The starting design is a 123-residue nanobody that sits against a strand and neighbouring loops of its target, a DUF4258 domain-containing protein from Selenomonas. Every structure and binding effect described here is computed, not measured.

Target: MEIEDIRKVYADHGMKIVGHAERRMRERHIELYEIRDAILHGEIIEARYDEEPRPRYLILKAAKGCAPLHVILGVDWRTVDVITAYRPNPQKWDSTFRYRRD

Starting design: EVQLVESGGGVVQPGRSLRLSCAASGFTFSKAPMHWVRQAPGKGLEWIGNIYRGGFTLYNPSLKSLVTISRDDSTNTLYLQMNSLRAEDTAIYYCARAPPTVTPRNRGYFDSWGKGTLVTVSS

This is the structural model for those sequences.
Amino acid sequence: MEIEDIRKVYADHGMKIVGHAERRMRERHIELYEIRDAILHGEIIEARYDEEPRPRYLILKAAKGCAPLHVILGVDWRTVDVITAYRPNPQKWDSTFRYRRD
Amino acid sequence: EVQLVESGGGVVQPGRSLRLSCAASGFTFSKAPMHWVRQAPGKGLEWIGNIYRGGFTLYNPSLKSLVTISRDDSTNTLYLQMNSLRAEDTAIYYCARAPPTVTPRNRGYFDSWGKGTLVTVSS
Repeated sequence: MEIEDIRKVYADHGMKIVGHAERRMRERHIELYEIRDAILHGEIIEARYDEEPRPRYLILKAAKGCAPLHVILGVDWRTVDVITAYRPNPQKWDSTFRYRRD
Repeated sequence: EVQLVESGGGVVQPGRSLRLSCAASGFTFSKAPMHWVRQAPGKGLEWIGNIYRGGFTLYNPSLKSLVTISRDDSTNTLYLQMNSLRAEDTAIYYCARAPPTVTPRNRGYFDSWGKGTLVTVSS
């Protein structure tokens, strides 16, 4: 899927935050509006098409003056699952948070 | 061993339609993003479009009205439907597979290609 396809599925079906992701968001102080913002305004930086039950997409949302966010979504034609979310570690990611350092 | 085998090429008159097939083996076809690419005589590669897992498509904007990509996951077959063929559509047509994990570093990279099938549009 392209990001616009994901946004259409989100518009039609909403999102489901799985229990693991909900716990991670609380621990990391990530609010629901940040997840919505990442879906609506972020970009896909990695896609894993071999995943079950559905493909997974790593979404980057970064804006000048804002903390960057990574969100992993499981997406198919009717489902947007929030699998996890985190603030990207600058030791593992380059300064744009798009490229893995290793 | 991954294999991609295109078929359905040949000589066709301008204005006619043609459907190309790509038979796939050696991988889980239903999960893989698949692409069509062509090369006209004396020119570089031109991306036609793709089809993702689940049937979502993206097309080269200049070809969008003339082509349709589909897949049959039960027969491991990728299709390219071309309509209103013109002389400039004369090319070798290739099917290609994207990597199962796509990153910024490998976007636009294809890890497997077919040998191609020649389409000649001539009166």

Numbering runs sequentially along each chain, without an antibody scheme. The binder's CDR3 loop follows the target strand, with Pro100 and Val102 making backbone hydrogen bonds to target Tyr49 and Ala47. Pro33 of CDR1 and Tyr52 of CDR2 also rest on target Tyr49, while binder Lys31 and Arg53 form salt bridges with target Glu52. Each candidate is built from and compared with the reference, the best design so far.

## Candidate 1: Pro33 and Arg105

Introducing leucine in place of Pro33 and glutamate in place of Arg105 sharply decreases predicted affinity. In the reference, the proline touches target Tyr49, and the arginine lies against target Tyr99 while hydrogen bonding to the backbone of target Arg100. The candidate cannot be placed reliably, and neither mutation can be blamed alone.

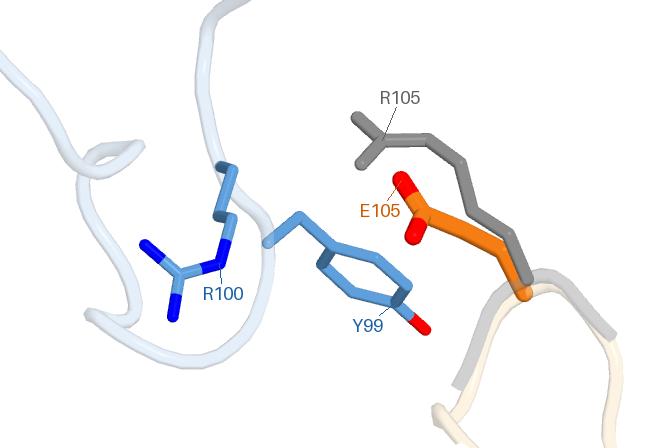
Glutamate (orange) in place of Arg105 (gray), with target Tyr99 and Arg100 in blue. Here and below, any dashes link polar atoms that lie close in one sampled model; a bond that most other predictions lack is treated as absent in the text.

## Candidate 2: Tyr52

With asparagine in place of Tyr52, binding drops steeply, per the model. Tyrosine spans target Met1, Glu2 and Tyr49 and hydrogen bonds to Glu2. Asparagine keeps only Tyr49, and binder Phe56 loses target Asp5. The shorter side chain probably cannot bridge to the target's N-terminus.

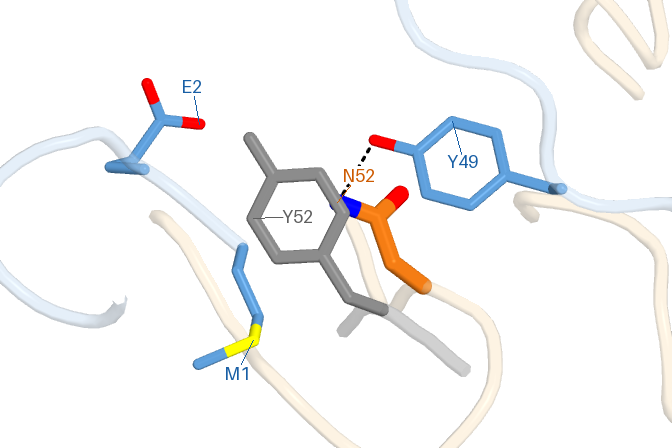
Asparagine in place of Tyr52, with target Met1, Glu2 and Tyr49.

## Candidate 3: Thr103

It would seem that glutamate in place of Thr103 leaves predicted affinity far lower. This CDR3 threonine rests on target Glu46. Repulsion between neighbouring carboxylates is a plausible cause, though no dependable bound structure emerges to check it.

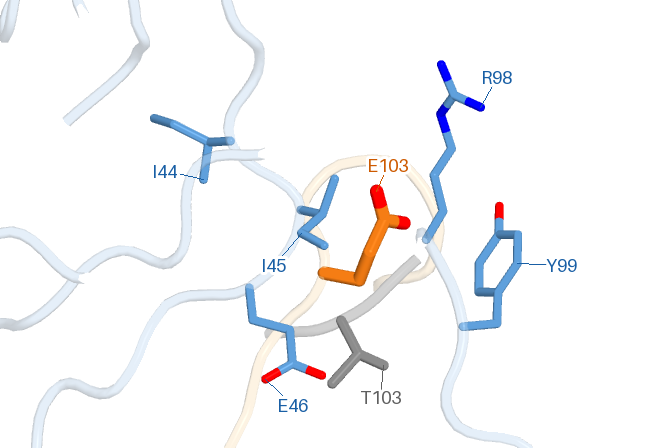
Glutamate in place of Thr103, with target Ile45, Glu46 and Tyr99.

## Candidate 4: Pro33 and Thr101

The binder bearing leucine in place of Pro33 and isoleucine in place of Thr101 is predicted to engage the target much less tightly than the reference does. The positions keep their respective target partners, Tyr49 and Arg48, but binder Tyr52 stops packing against target Glu2. Added bulk may disturb that tyrosine, although the two mutations' effects cannot be separated.

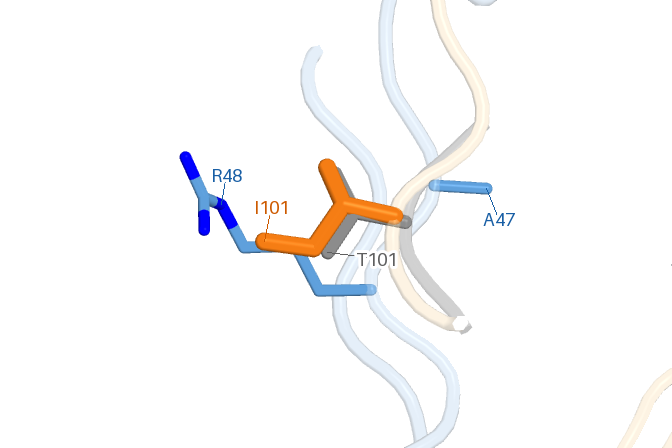
Isoleucine in place of Thr101, with target Ala47 and Arg48.

## Candidate 5: Arg107

In modelled binding, the variant with glycine in place of Arg107 is severely impaired. The arginine only grazes target Ile44, so its contacts do not explain why the candidate finds no convincing position. Glycine's flexibility might unsettle CDR3.

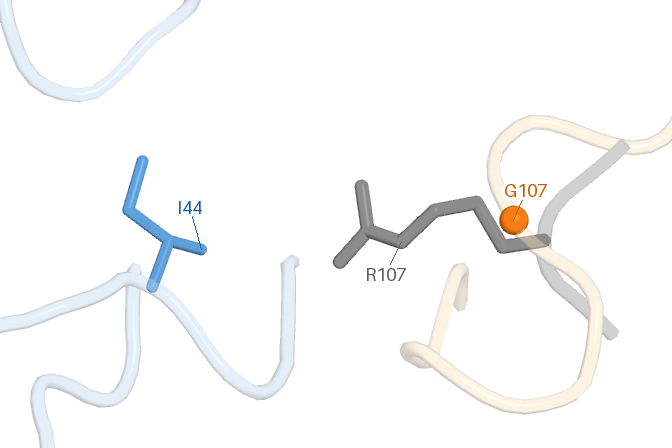
Glycine in place of Arg107, with target Ile44.

## Candidate 6: Tyr52

Introducing glycine in place of Tyr52 greatly decreases computed affinity. Glycine has neither the ring that covers target Met1, Glu2 and Tyr49 nor a hydroxyl to offer Glu2, and the binder's placement becomes uncertain. As with asparagine, lost reach is the likely problem.

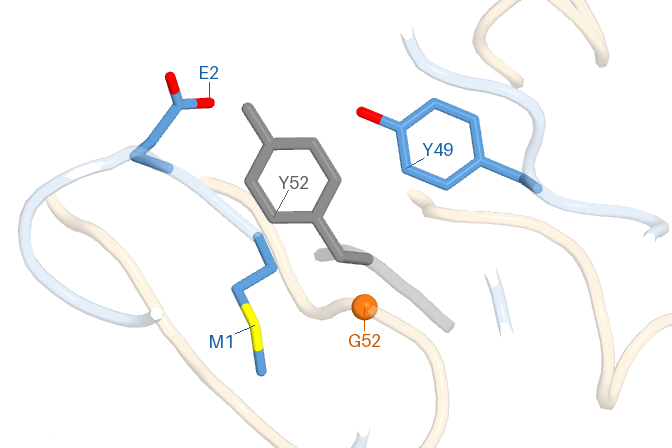
Glycine in place of Tyr52, with target Met1, Glu2 and Tyr49.

## Candidate 7: Thr101

With tyrosine in place of Thr101, binding rises, per the model. Threonine touches only target Arg48. Tyrosine retains that contact, lies against target Glu46, and hydrogen bonds to both Glu46 and target Arg100. A long aromatic side chain with a polar tip seems suited to this charged patch, where it can both pack and bond. This candidate becomes the reference.

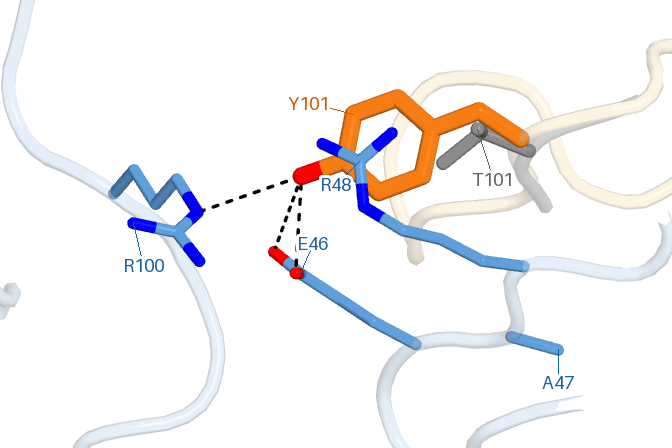
Tyrosine in place of Thr101, with target Glu46, Arg48 and Arg100.

## Candidate 8: Leu58

It would seem that valine in place of Leu58 leaves predicted affinity about where it was. Either side chain reaches target Glu2 from CDR2, suggesting that leucine's extra carbon adds little. The reference keeps leucine.

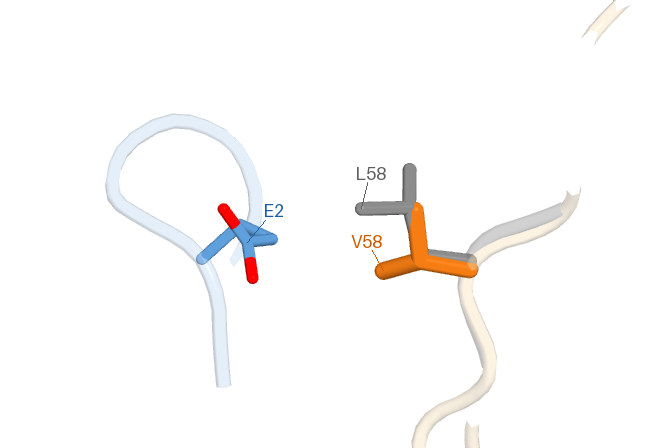
Valine in place of Leu58, with target Glu2.

## Candidate 9: Arg53 and Leu58

The binder bearing glutamine in place of Arg53 and valine in place of Leu58 is expected to engage the target about as tightly as the reference does. Glutamine stays against target Pro55 but gives up arginine's hydrogen bonds to the target backbone at Tyr49, Glu51 and Pro53. Valine still touches target Glu2. Binder Lys31 gains a hydrogen bond to the backbone of target Glu51, which may compensate. Neither mutation is kept.

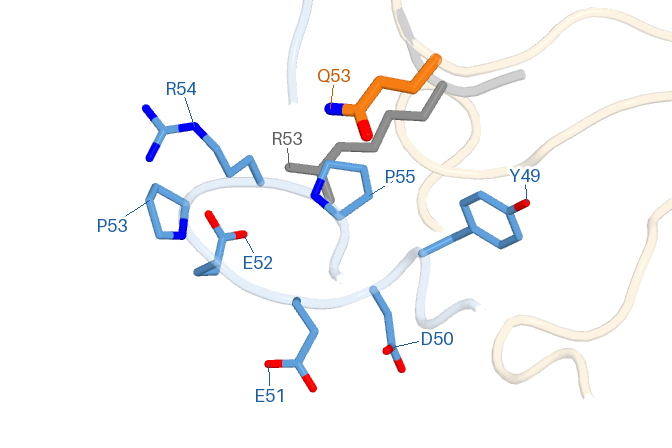
Glutamine in place of Arg53, with the target loop from Tyr49 to Pro55.

## Candidate 10: Pro33

In predicted binding, the variant with glycine in place of Pro33 is badly impaired. The contact with target Tyr49 disappears, and binder Tyr52 loses target Met1 and Glu2, hydrogen bond included. Proline's compact, rigid ring may therefore help position that tyrosine.

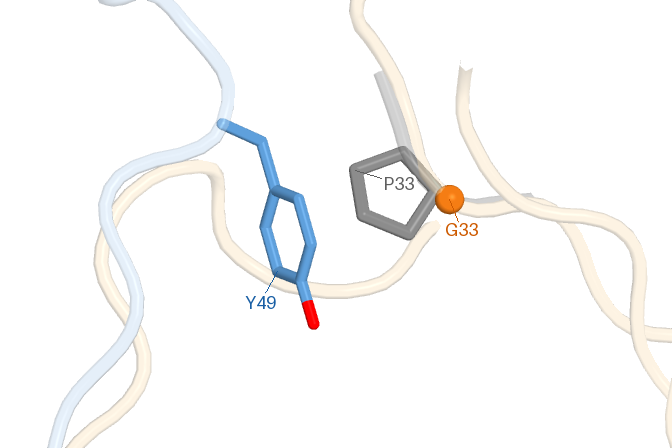
Glycine in place of Pro33, with target Tyr49.

## Candidate 11: Tyr101 and Val102

Introducing alanine in place of Tyr101 and lysine in place of Val102 strongly decreases predicted affinity. Alanine cannot reproduce tyrosine's bonds to target Glu46 and Arg100. Lysine puts a charge where valine leans on target Tyr49 and pairs its backbone with target Ala47. Either change could matter, and there is no trustworthy complex to inspect.

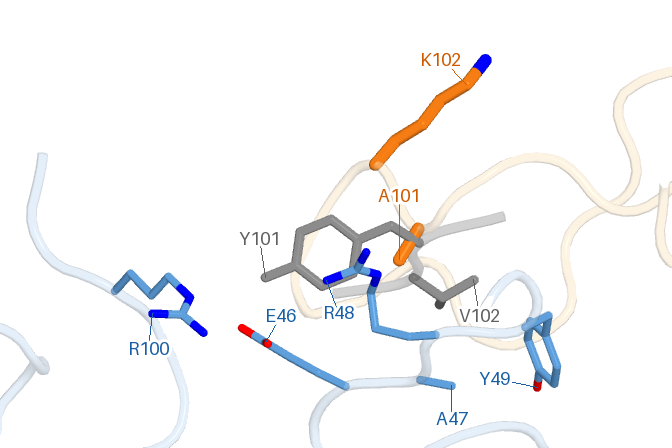
Alanine in place of Tyr101 and lysine in place of Val102, with target Glu46 to Tyr49 and Arg100.

## Candidate 12: Lys31 and Pro104

With tyrosine in place of Lys31 and isoleucine in place of Pro104, modelled binding rises. In CDR1, tyrosine keeps the contact with target Asp50 and trades the salt bridge to target Glu52 for packing and a hydrogen bond. In CDR3, isoleucine keeps target Ile45 and Tyr99, adds target Arg98, and forms a backbone hydrogen bond with Ile45.

Unlike proline, isoleucine has a backbone NH to donate, which may extend the pairing along the target strand. Neither mutation is tested alone, so the gain belongs to the pair, and both join Tyr101 in the new reference.

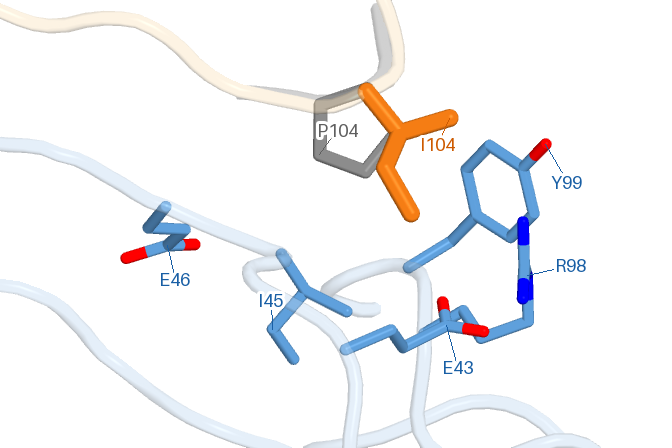
Isoleucine in place of Pro104, with target Ile45, Arg98 and Tyr99.

## Candidate 13: Pro99

It would seem that methionine in place of Pro99 leaves computed affinity lower. Both residues merely brush target Tyr49, but neighbouring binder Pro100 loses target Asp50. The proline probably contributes by shaping CDR3.

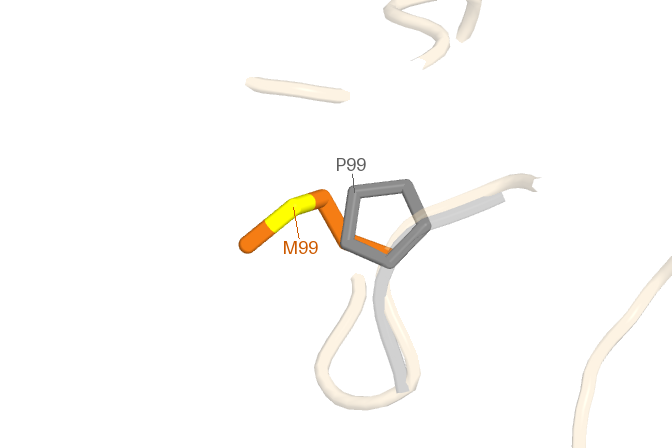
Methionine in place of Pro99, with no target residue near enough to draw.

## Candidate 14: Pro33 and Tyr52

The binder bearing isoleucine in place of Pro33 and serine in place of Tyr52 is predicted to engage the target far less tightly than the reference does. Isoleucine still meets target Tyr49, but serine holds none of tyrosine's contacts. Binder Leu58 also loses target Glu2, and binder Arg105 its bond to target Arg100. This fits the earlier losses with small residues at position 52, though isoleucine may contribute.

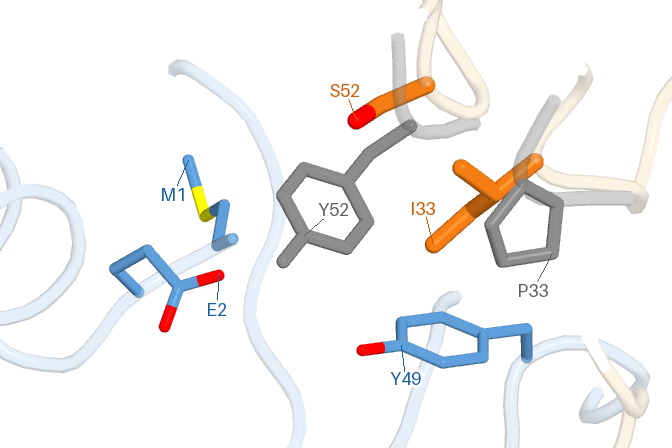
Serine in place of Tyr52 and isoleucine in place of Pro33, with target Met1, Glu2 and Tyr49.

## Candidate 15: Arg105

In computed binding, the variant with tyrosine in place of Arg105 is heavily impaired. Packing against target Tyr99 survives, but the hydrogen bond to the backbone of target Arg100 does not. Binder Tyr101 and Ile104 also lose their bonds to target Arg100 and Ile45, respectively, suggesting that the arginine anchors this stretch of CDR3.

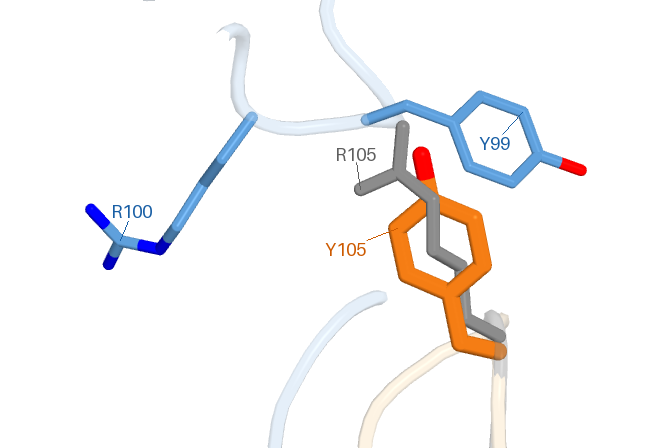
Tyrosine in place of Arg105, with target Tyr99 and Arg100.

## Candidate 16: Arg53

Introducing lysine in place of Arg53 sharply decreases predicted affinity. In this reference, arginine bonds to the backbone of target Tyr49 and Glu51, forms a salt bridge with target Glu52, and rests on target Arg54 and Pro55. Lysine makes only a hydrogen bond to the backbone of target Pro53, and binder Tyr52 loses its packing against target Glu2.

Positive charge alone appears insufficient. Yet glutamine is tolerated in candidate 9, perhaps because binder Lys31, since replaced, can compensate there.

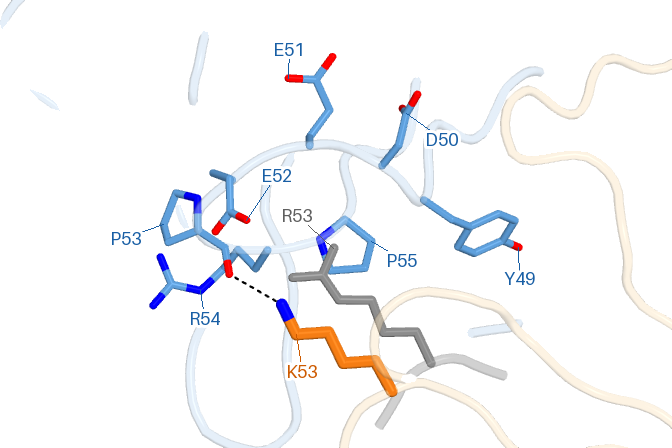
Lysine in place of Arg53, with the target loop from Tyr49 to Pro55.

## The resulting design

The best design is candidate 12, predicted to bind better than the start and with a confidently modelled interface. It carries tyrosine in place of Lys31, tyrosine in place of Thr101 and isoleucine in place of Pro104.

Final design: EVQLVESGGGVVQPGRSLRLSCAASGFTFSYAPMHWVRQAPGKGLEWIGNIYRGGFTLYNPSLKSLVTISRDDSTNTLYLQMNSLRAEDTAIYYCARAPPYVTIRNRGYFDSWGKGTLVTVSS

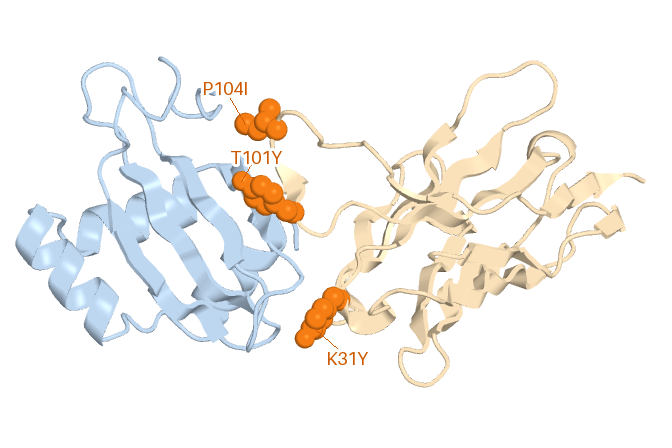
The final complex, with the target pale blue, the binder pale orange and the side chains that differ from the start as orange spheres.

The predictions favor a binder whose CDR3 pairs with the target backbone through positions 100, 102 and 104. They favor tyrosine at 101 to reach target Glu46 and Arg100, and arginine at 105 to hold the adjoining target loop. Binder Tyr31 and Ile104 are favored together. Around target Tyr49 and the N-terminus, the preference is for the binder's rigid Pro33 and large, hydrogen-bonding Tyr52.

Binder position 58 accepts leucine or valine. Arginine is the safest choice at 53, where lysine fares poorly and glutamine is tolerated in the one setting tried. The predictions disfavor small residues at 52, glutamate at 103 beside target Glu46, and the pairing of alanine at 101 with lysine at 102. They also favor keeping binder Pro99 and Arg107, which may support the shape of CDR3 despite making little direct contact.